Substitutions in a minibinder against an ArsR family regulator

The target is an ArsR family transcriptional regulator from Chloroflexota.

Target sequence: MEDVVNIVRALSADTRLRMLKLLRGRDMSSVDLQQLLHVPRQTVSYHLSVLQTGGLVRSRREGRRFVYAAAMPAVADTEGKFERFLANTLQDVR

Starting binder: MSEEDRELKELKNELNELMFELERKEEYAIEQGASEEEIERILGKIFAELLKVVIKIKKVLRQ

A model of the two together, with the target as the first chain:
Amino acid sequence: MEDVVNIVRALSADTRLRMLKLLRGRDMSSVDLQQLLHVPRQTVSYHLSVLQTGGLVRSRREGRRFVYAAAMPAVADTEGKFERFLANTLQDVR
Amino acid sequence: MSEEDRELKELKNELNELMFELERKEEYAIEQGASEEEIERILGKIFAELLKVVIKIKKVLRQ
């Protein structure tokens, strides 16, 4: 349940969807995202933290800075979670 | 605005509407003294709908 809420929150903002589209193209630093999105550094940091909590972005160190990558599970894995969720939650499935 | 951007925006709005409904139904069920099992059943149906929208968004983003 909590994992679903975190994913939904992460996907519930236009800015975060734009960040995911940018990261679809290549991995980026927070400075890259700040420049492309024209938002303050603190705003980028906040959005990255929300995306990380939702499991949609991961970070790695490259030299002295962090680089962020899209970390969205494969569509099949999401569908498998959905099937298990329905089986456990909805009585009509049993 | 691209067609992809419009679709993502509509799906995001659907997520927000479902989250609002989830919060409203949880509040109402608590006020009515629903058991934890009843609350989980009610919220579980909305979570299923949320996951369907999440899947659609991931397909549009194509990761």

All structures and binding outcomes here are computed, and none has been tested by experiment.

1. Were the binder to carry F47->D/A48->L, how would it fare against the parent (the best design so far, here the starting one)? Prediction: likely worse. Binder F47 packs against target M1, V4, V5 and F85, whereas aspartate finds no stable partner. L48 touches target F82 as alanine did. A charge beside this nonpolar patch may be costly, but neither substitution is tested alone.

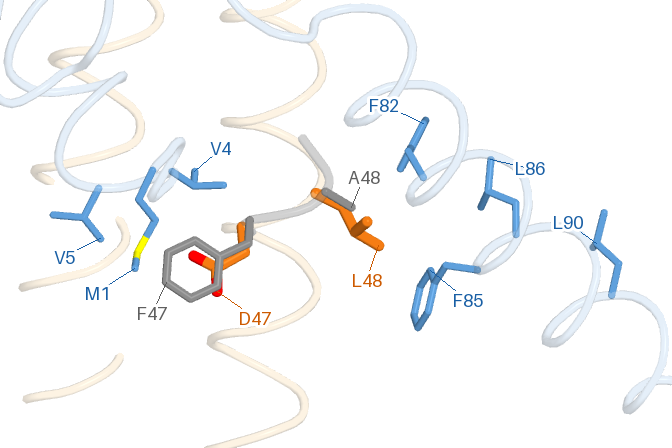
F47->D/A48->L near target V4, F82 and F85, with old side chains gray, new ones orange and target residues blue. Each close-up shows one of several predicted models, with close polar atoms joined by dashes; the text follows the consensus of the predictions, so the two can differ.

2. Is complex formation favoured or disfavoured by F47->T/K59->H? Prediction: favoured. The smaller, uncharged T47 trades the ring's contacts for target F82, while H59 loses lysine's contact with target V75. Elsewhere, binder L22 gains target F85 and binder E36 forms a salt bridge with target R94. The binder may be settling into a better position, though credit cannot be divided. This mutant becomes the parent.

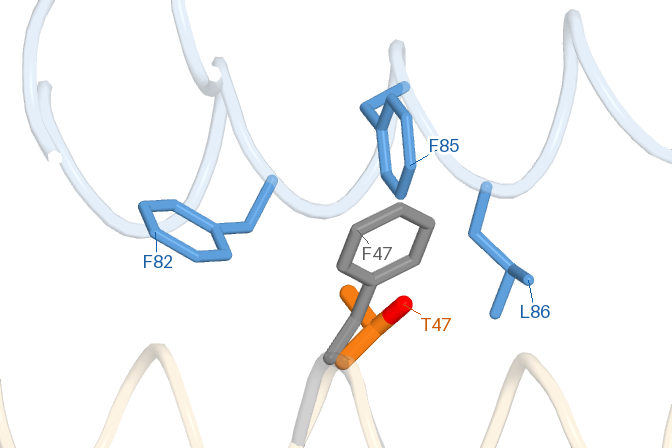
F47->T near target F82, F85 and L86, with the old binder laid onto the new pose.

3. Is K9->R/R62->V likely to hurt the interaction? Prediction: yes, it likely does. Binder K9 only grazes target D14, and arginine makes a salt bridge there. Valine, however, cannot keep R62's hydrogen bond to the target M72 backbone, and the contacts with target F85 and R94 just gained disappear. These losses may outweigh the new bridge.

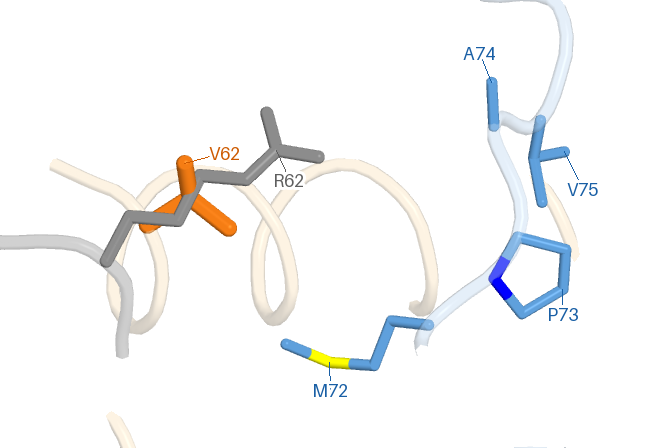
R62->V beside target M72, P73, A74 and V75.

4. Could E36->V cost the binder some of its grip? Prediction: no, the grip stays about as before. In the binder's loop, valine still rests against target R94 but cannot form glutamate's salt bridge. That bridge apparently adds little, so the parent keeps E36.

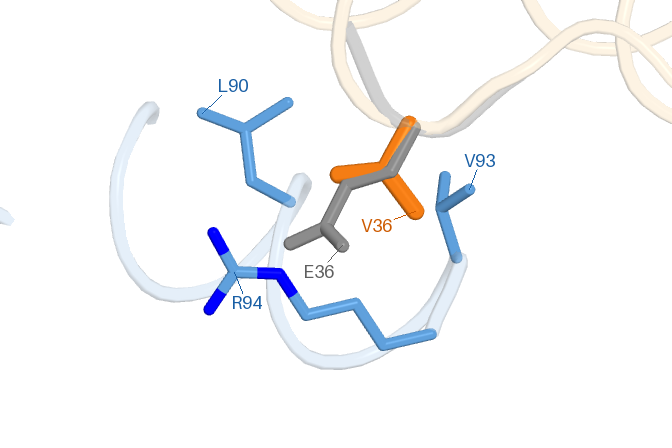
E36->V near target L90, V93 and R94.

5. How would a binder with N16->G/L43->F compare with the parent? Prediction: likely far worse. Glycine removes the hydrogen bond from the binder's first helix to target S12 and may also destabilise that helix. Position 43 goes from brushing target L86 and T89 to brushing M1, and contacts with target F85 and R94 vanish. Either substitution could be responsible.

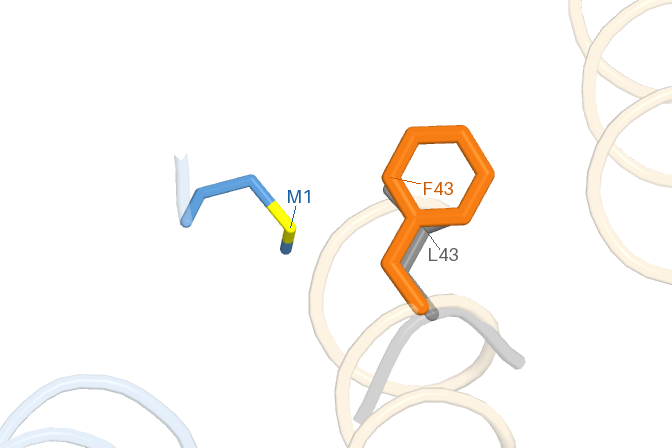
L43->F near target M1, with the old binder laid onto the new pose.

6. Does K12->L favour or disfavour the complex? Prediction: strongly disfavoured. Binder K12 lies along target S12, A13, D14 and L17 and forms a salt bridge with D14. With leucine, no reliable binding arrangement emerges. This lone substitution suggests that the site needs lysine's reach and positive charge as well as its hydrocarbon stem.

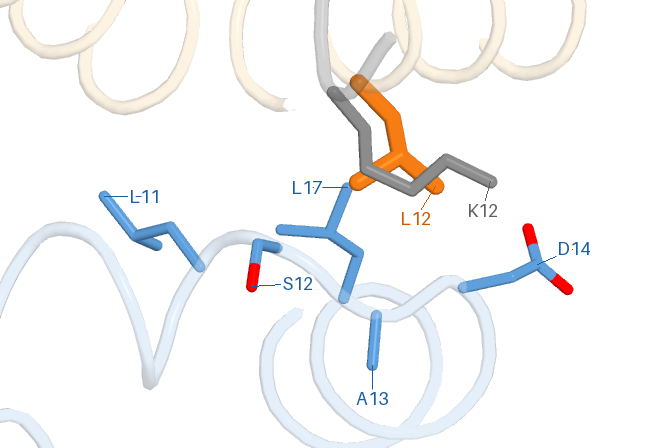
K12->L beside target S12, A13, D14 and L17.

7. Would E4->S/R62->L harm the interaction? Prediction: yes, it likely would. Binder E4 forms salt bridges with target K21 and R24, while serine offers just a hydrogen bond to K21. L62 exchanges arginine's hydrogen bond to the target M72 backbone for a backbone bond to target R24, which binder V60 loses. Poorer charge pairing is a plausible cause, but so is losing R62.

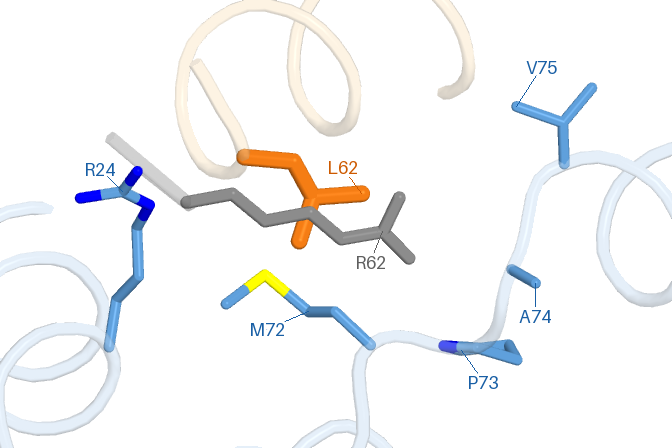
R62->L near target R24, M72 and P73.

8. Might L8->I/I57->F loosen the binder's hold? Prediction: yes, greatly. In the parent, binder L8 leans on target K21 and binder I57 on target L11; the mutant cannot be placed with confidence. Isoleucine's branching near the backbone or phenylalanine's bulk may spoil the fit, even though both residues remain hydrophobic.

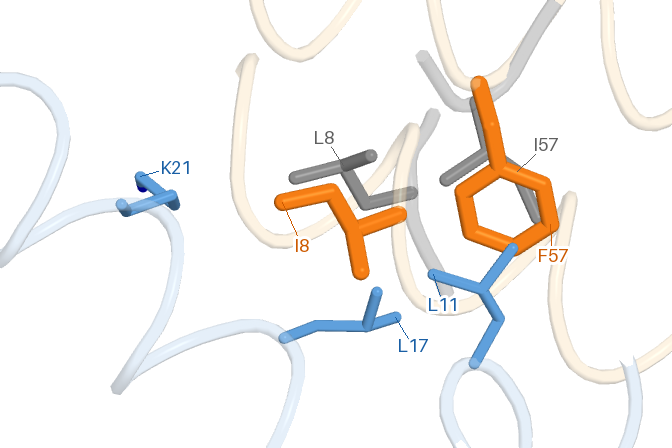
L8->I/I57->F near target L11, L17 and K21, with the mutant laid onto the parent's pose.

9. With D5->Q/K9->H, how would the binder fare against the parent? Prediction: likely far worse. Neutral glutamine gives up binder D5's salt bridge to target K21 and only skims R18 and K21. H9 gains a hydrogen bond to target D14, but binder N16 loses its bond to target S12, and packing against target F85 and R94 goes. The missing acid may matter, though it is not isolated.

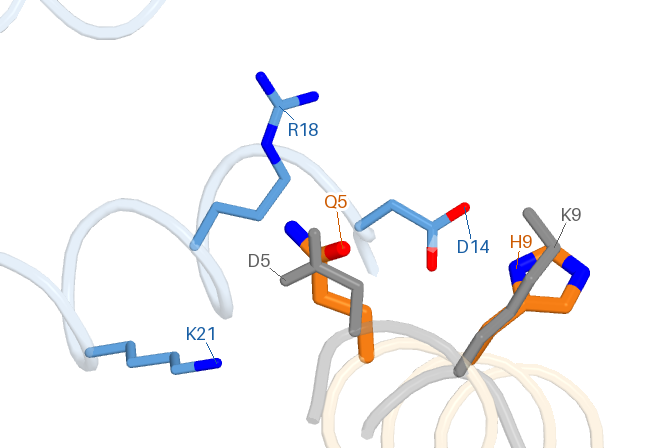
D5->Q/K9->H near target D14, R18 and K21.

10. Is complex formation helped or hindered by Q63->R? Prediction: neither, to any clear degree. The binder's last residue goes from a glancing contact with target R24 to a backbone hydrogen bond with it. Such a bond needs no particular side chain, and a chain end is probably too mobile to contribute much. The parent keeps Q63.

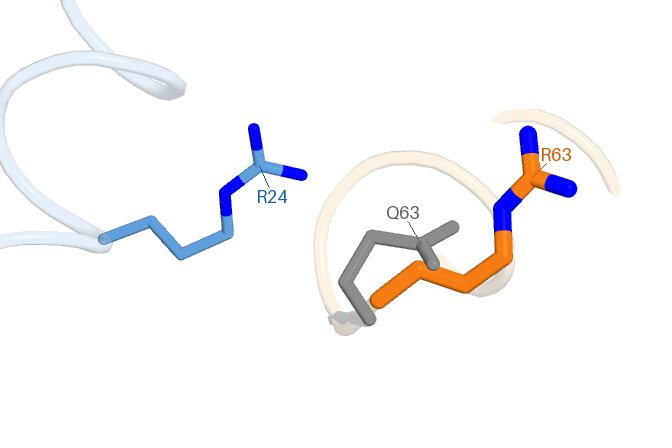
Q63->R beside target R24.

11. Is E40->W/L61->Y likely to damage the interaction? Prediction: yes, severely. Binder E40 touches target L90, while binder L61 nestles among target L20, K21 and M72 and bonds to R24 through its backbone. The mutant has no dependable modelled position. Tyrosine may overfill the leucine's site, although the bulky tryptophan could also be at fault.

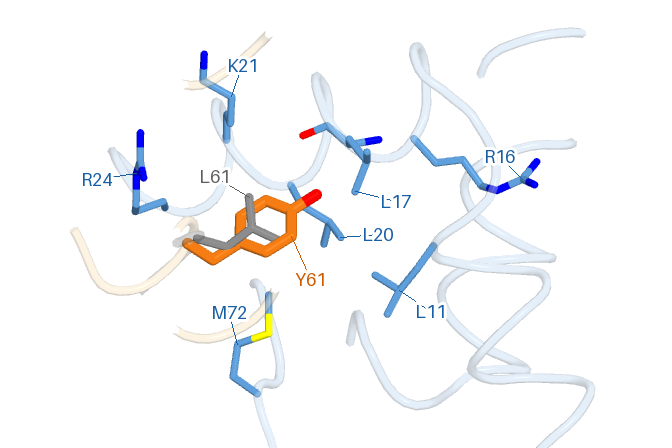
L61->Y among target L20, K21, R24 and M72, with the mutant laid onto the parent's pose.

12. Could K58->L weaken the binder's grip? Prediction: no, the grip tightens. Binder K58 packs against target M72 and hydrogen-bonds to T78, whereas leucine packs against target P73. Several nearby contacts also go, including binder R62's bond to the target M72 backbone, so contacts alone do not explain the gain. This largely nonpolar spot may simply accommodate an uncharged side chain more easily. The mutant becomes the parent.

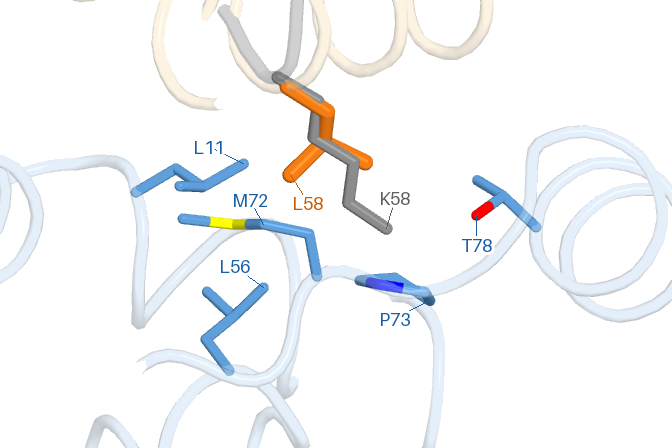
K58->L near target M72, P73 and T78.

13. Were the binder to carry E26->K/G44->A, how would it compare with the parent? Prediction: likely better. Binder position 26 moves from packing against target T89 to a salt bridge with D92. Alanine reaches target L86, which glycine scarcely touched, and may steady the second helix. Binder A29 and S35 also gain target V93, although I39 loses it. Both substitutions pass into the new parent.

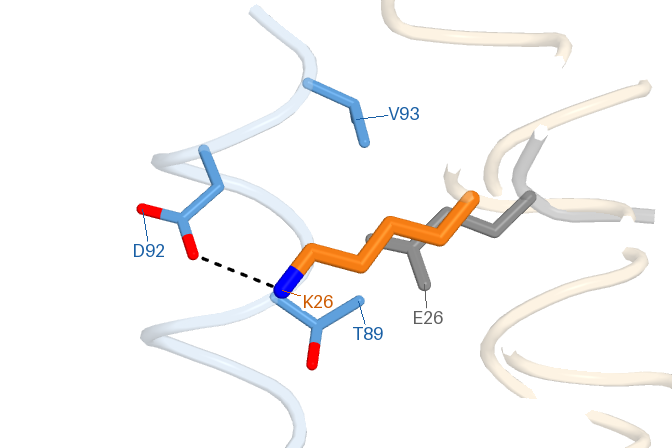
E26->K near target T89, D92 and V93.

14. Is the complex favoured or disfavoured by K26->E? Prediction: disfavoured. Restoring glutamate while keeping A44 removes the salt bridge to target D92 and leaves only a faint contact with T89. Binder A29, I30 and S35 let go of target V93, while I39 regains it. This isolates a benefit from K26, probably through charge pairing with D92.

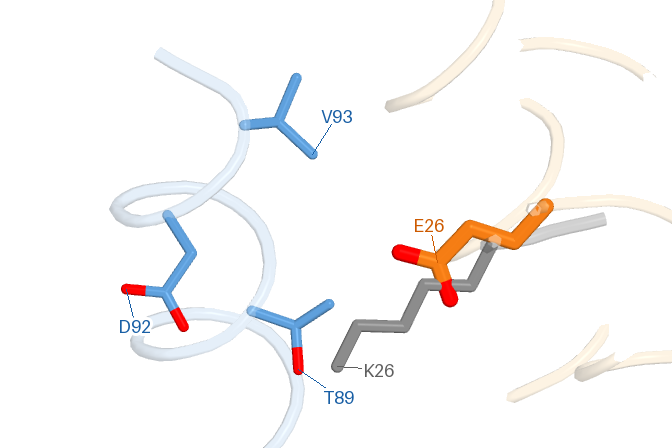
K26->E near target T89, D92 and V93.

15. Would L51->F hurt the interaction? Prediction: yes, it likely would. Binder L51 sits against target T78, E79 and F82; phenylalanine instead reaches V4, F82, F85 and L86. Meanwhile binder L22 loses target F85, and binder K26 loses its bridge to target D92. The larger ring seems to win local packing by displacing the binder elsewhere.

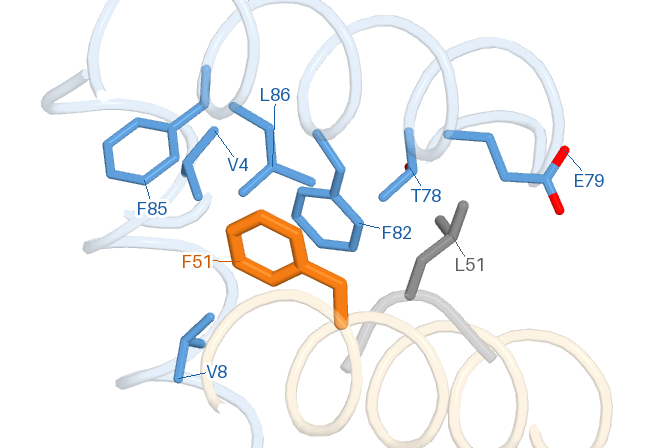
L51->F among target V4, T78, E79, F82, F85 and L86.

16. Could M19->A/V54->P cost the binder some of its hold? Prediction: yes, a great deal. Binder M19 covers target V8, and binder V54 meets target L11 and F82; the mutant yields no trustworthy complex. Alanine removes nonpolar bulk and proline tends to break a helix, so either could explain the result.

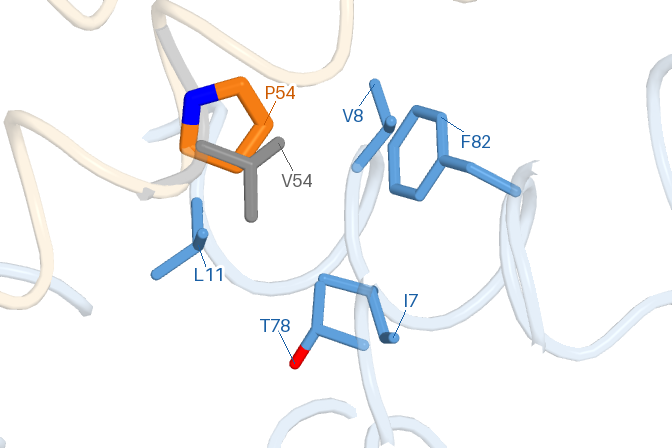
V54->P near target V8, L11 and F82, with the mutant laid onto the parent's pose.

The best design is mutant 13, which carries E26->K/G44->A/F47->T/K58->L/K59->H. It is predicted to bind far better than the starting design, with a confidently modelled interface.

Final binder: MSEEDRELKELKNELNELMFELERKKEYAIEQGASEEEIERILAKITAELLKVVIKILHVLRQ

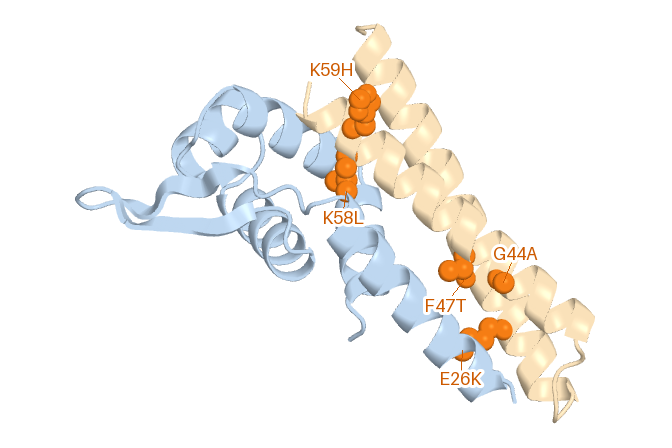
The whole final complex, with the target pale blue, the binder pale orange and side chains that differ from the start as orange spheres.

For this target, the predictions favour a closely fitted nonpolar face bordered by complementary charges. Binder L15, M19, L22, L50, L51, V54 and I57 cover target V8, L11, F82 and F85, while L58 and L61 meet target P73, M72 and L20. Single substitutions support leucine at 51 and 58, and lysine at 12 and 26 opposite target D14 and D92. Evidence from paired substitutions is less direct, but favours acids at binder 4 and 5 facing target K21 and R24, N16 bonding to target S12, small uncharged residues at 44 and 47, and arginine at 62. Binder positions 36 and 63 appear tolerant.

The predictions argue against removing the charge at binder position 12, placing an acid at 26 or enlarging L51 to phenylalanine. More tentatively, they discourage aspartate at 47, aromatic rings at 40, 43, 57 and 61, and glycine at 16 or proline at 54 within the helices.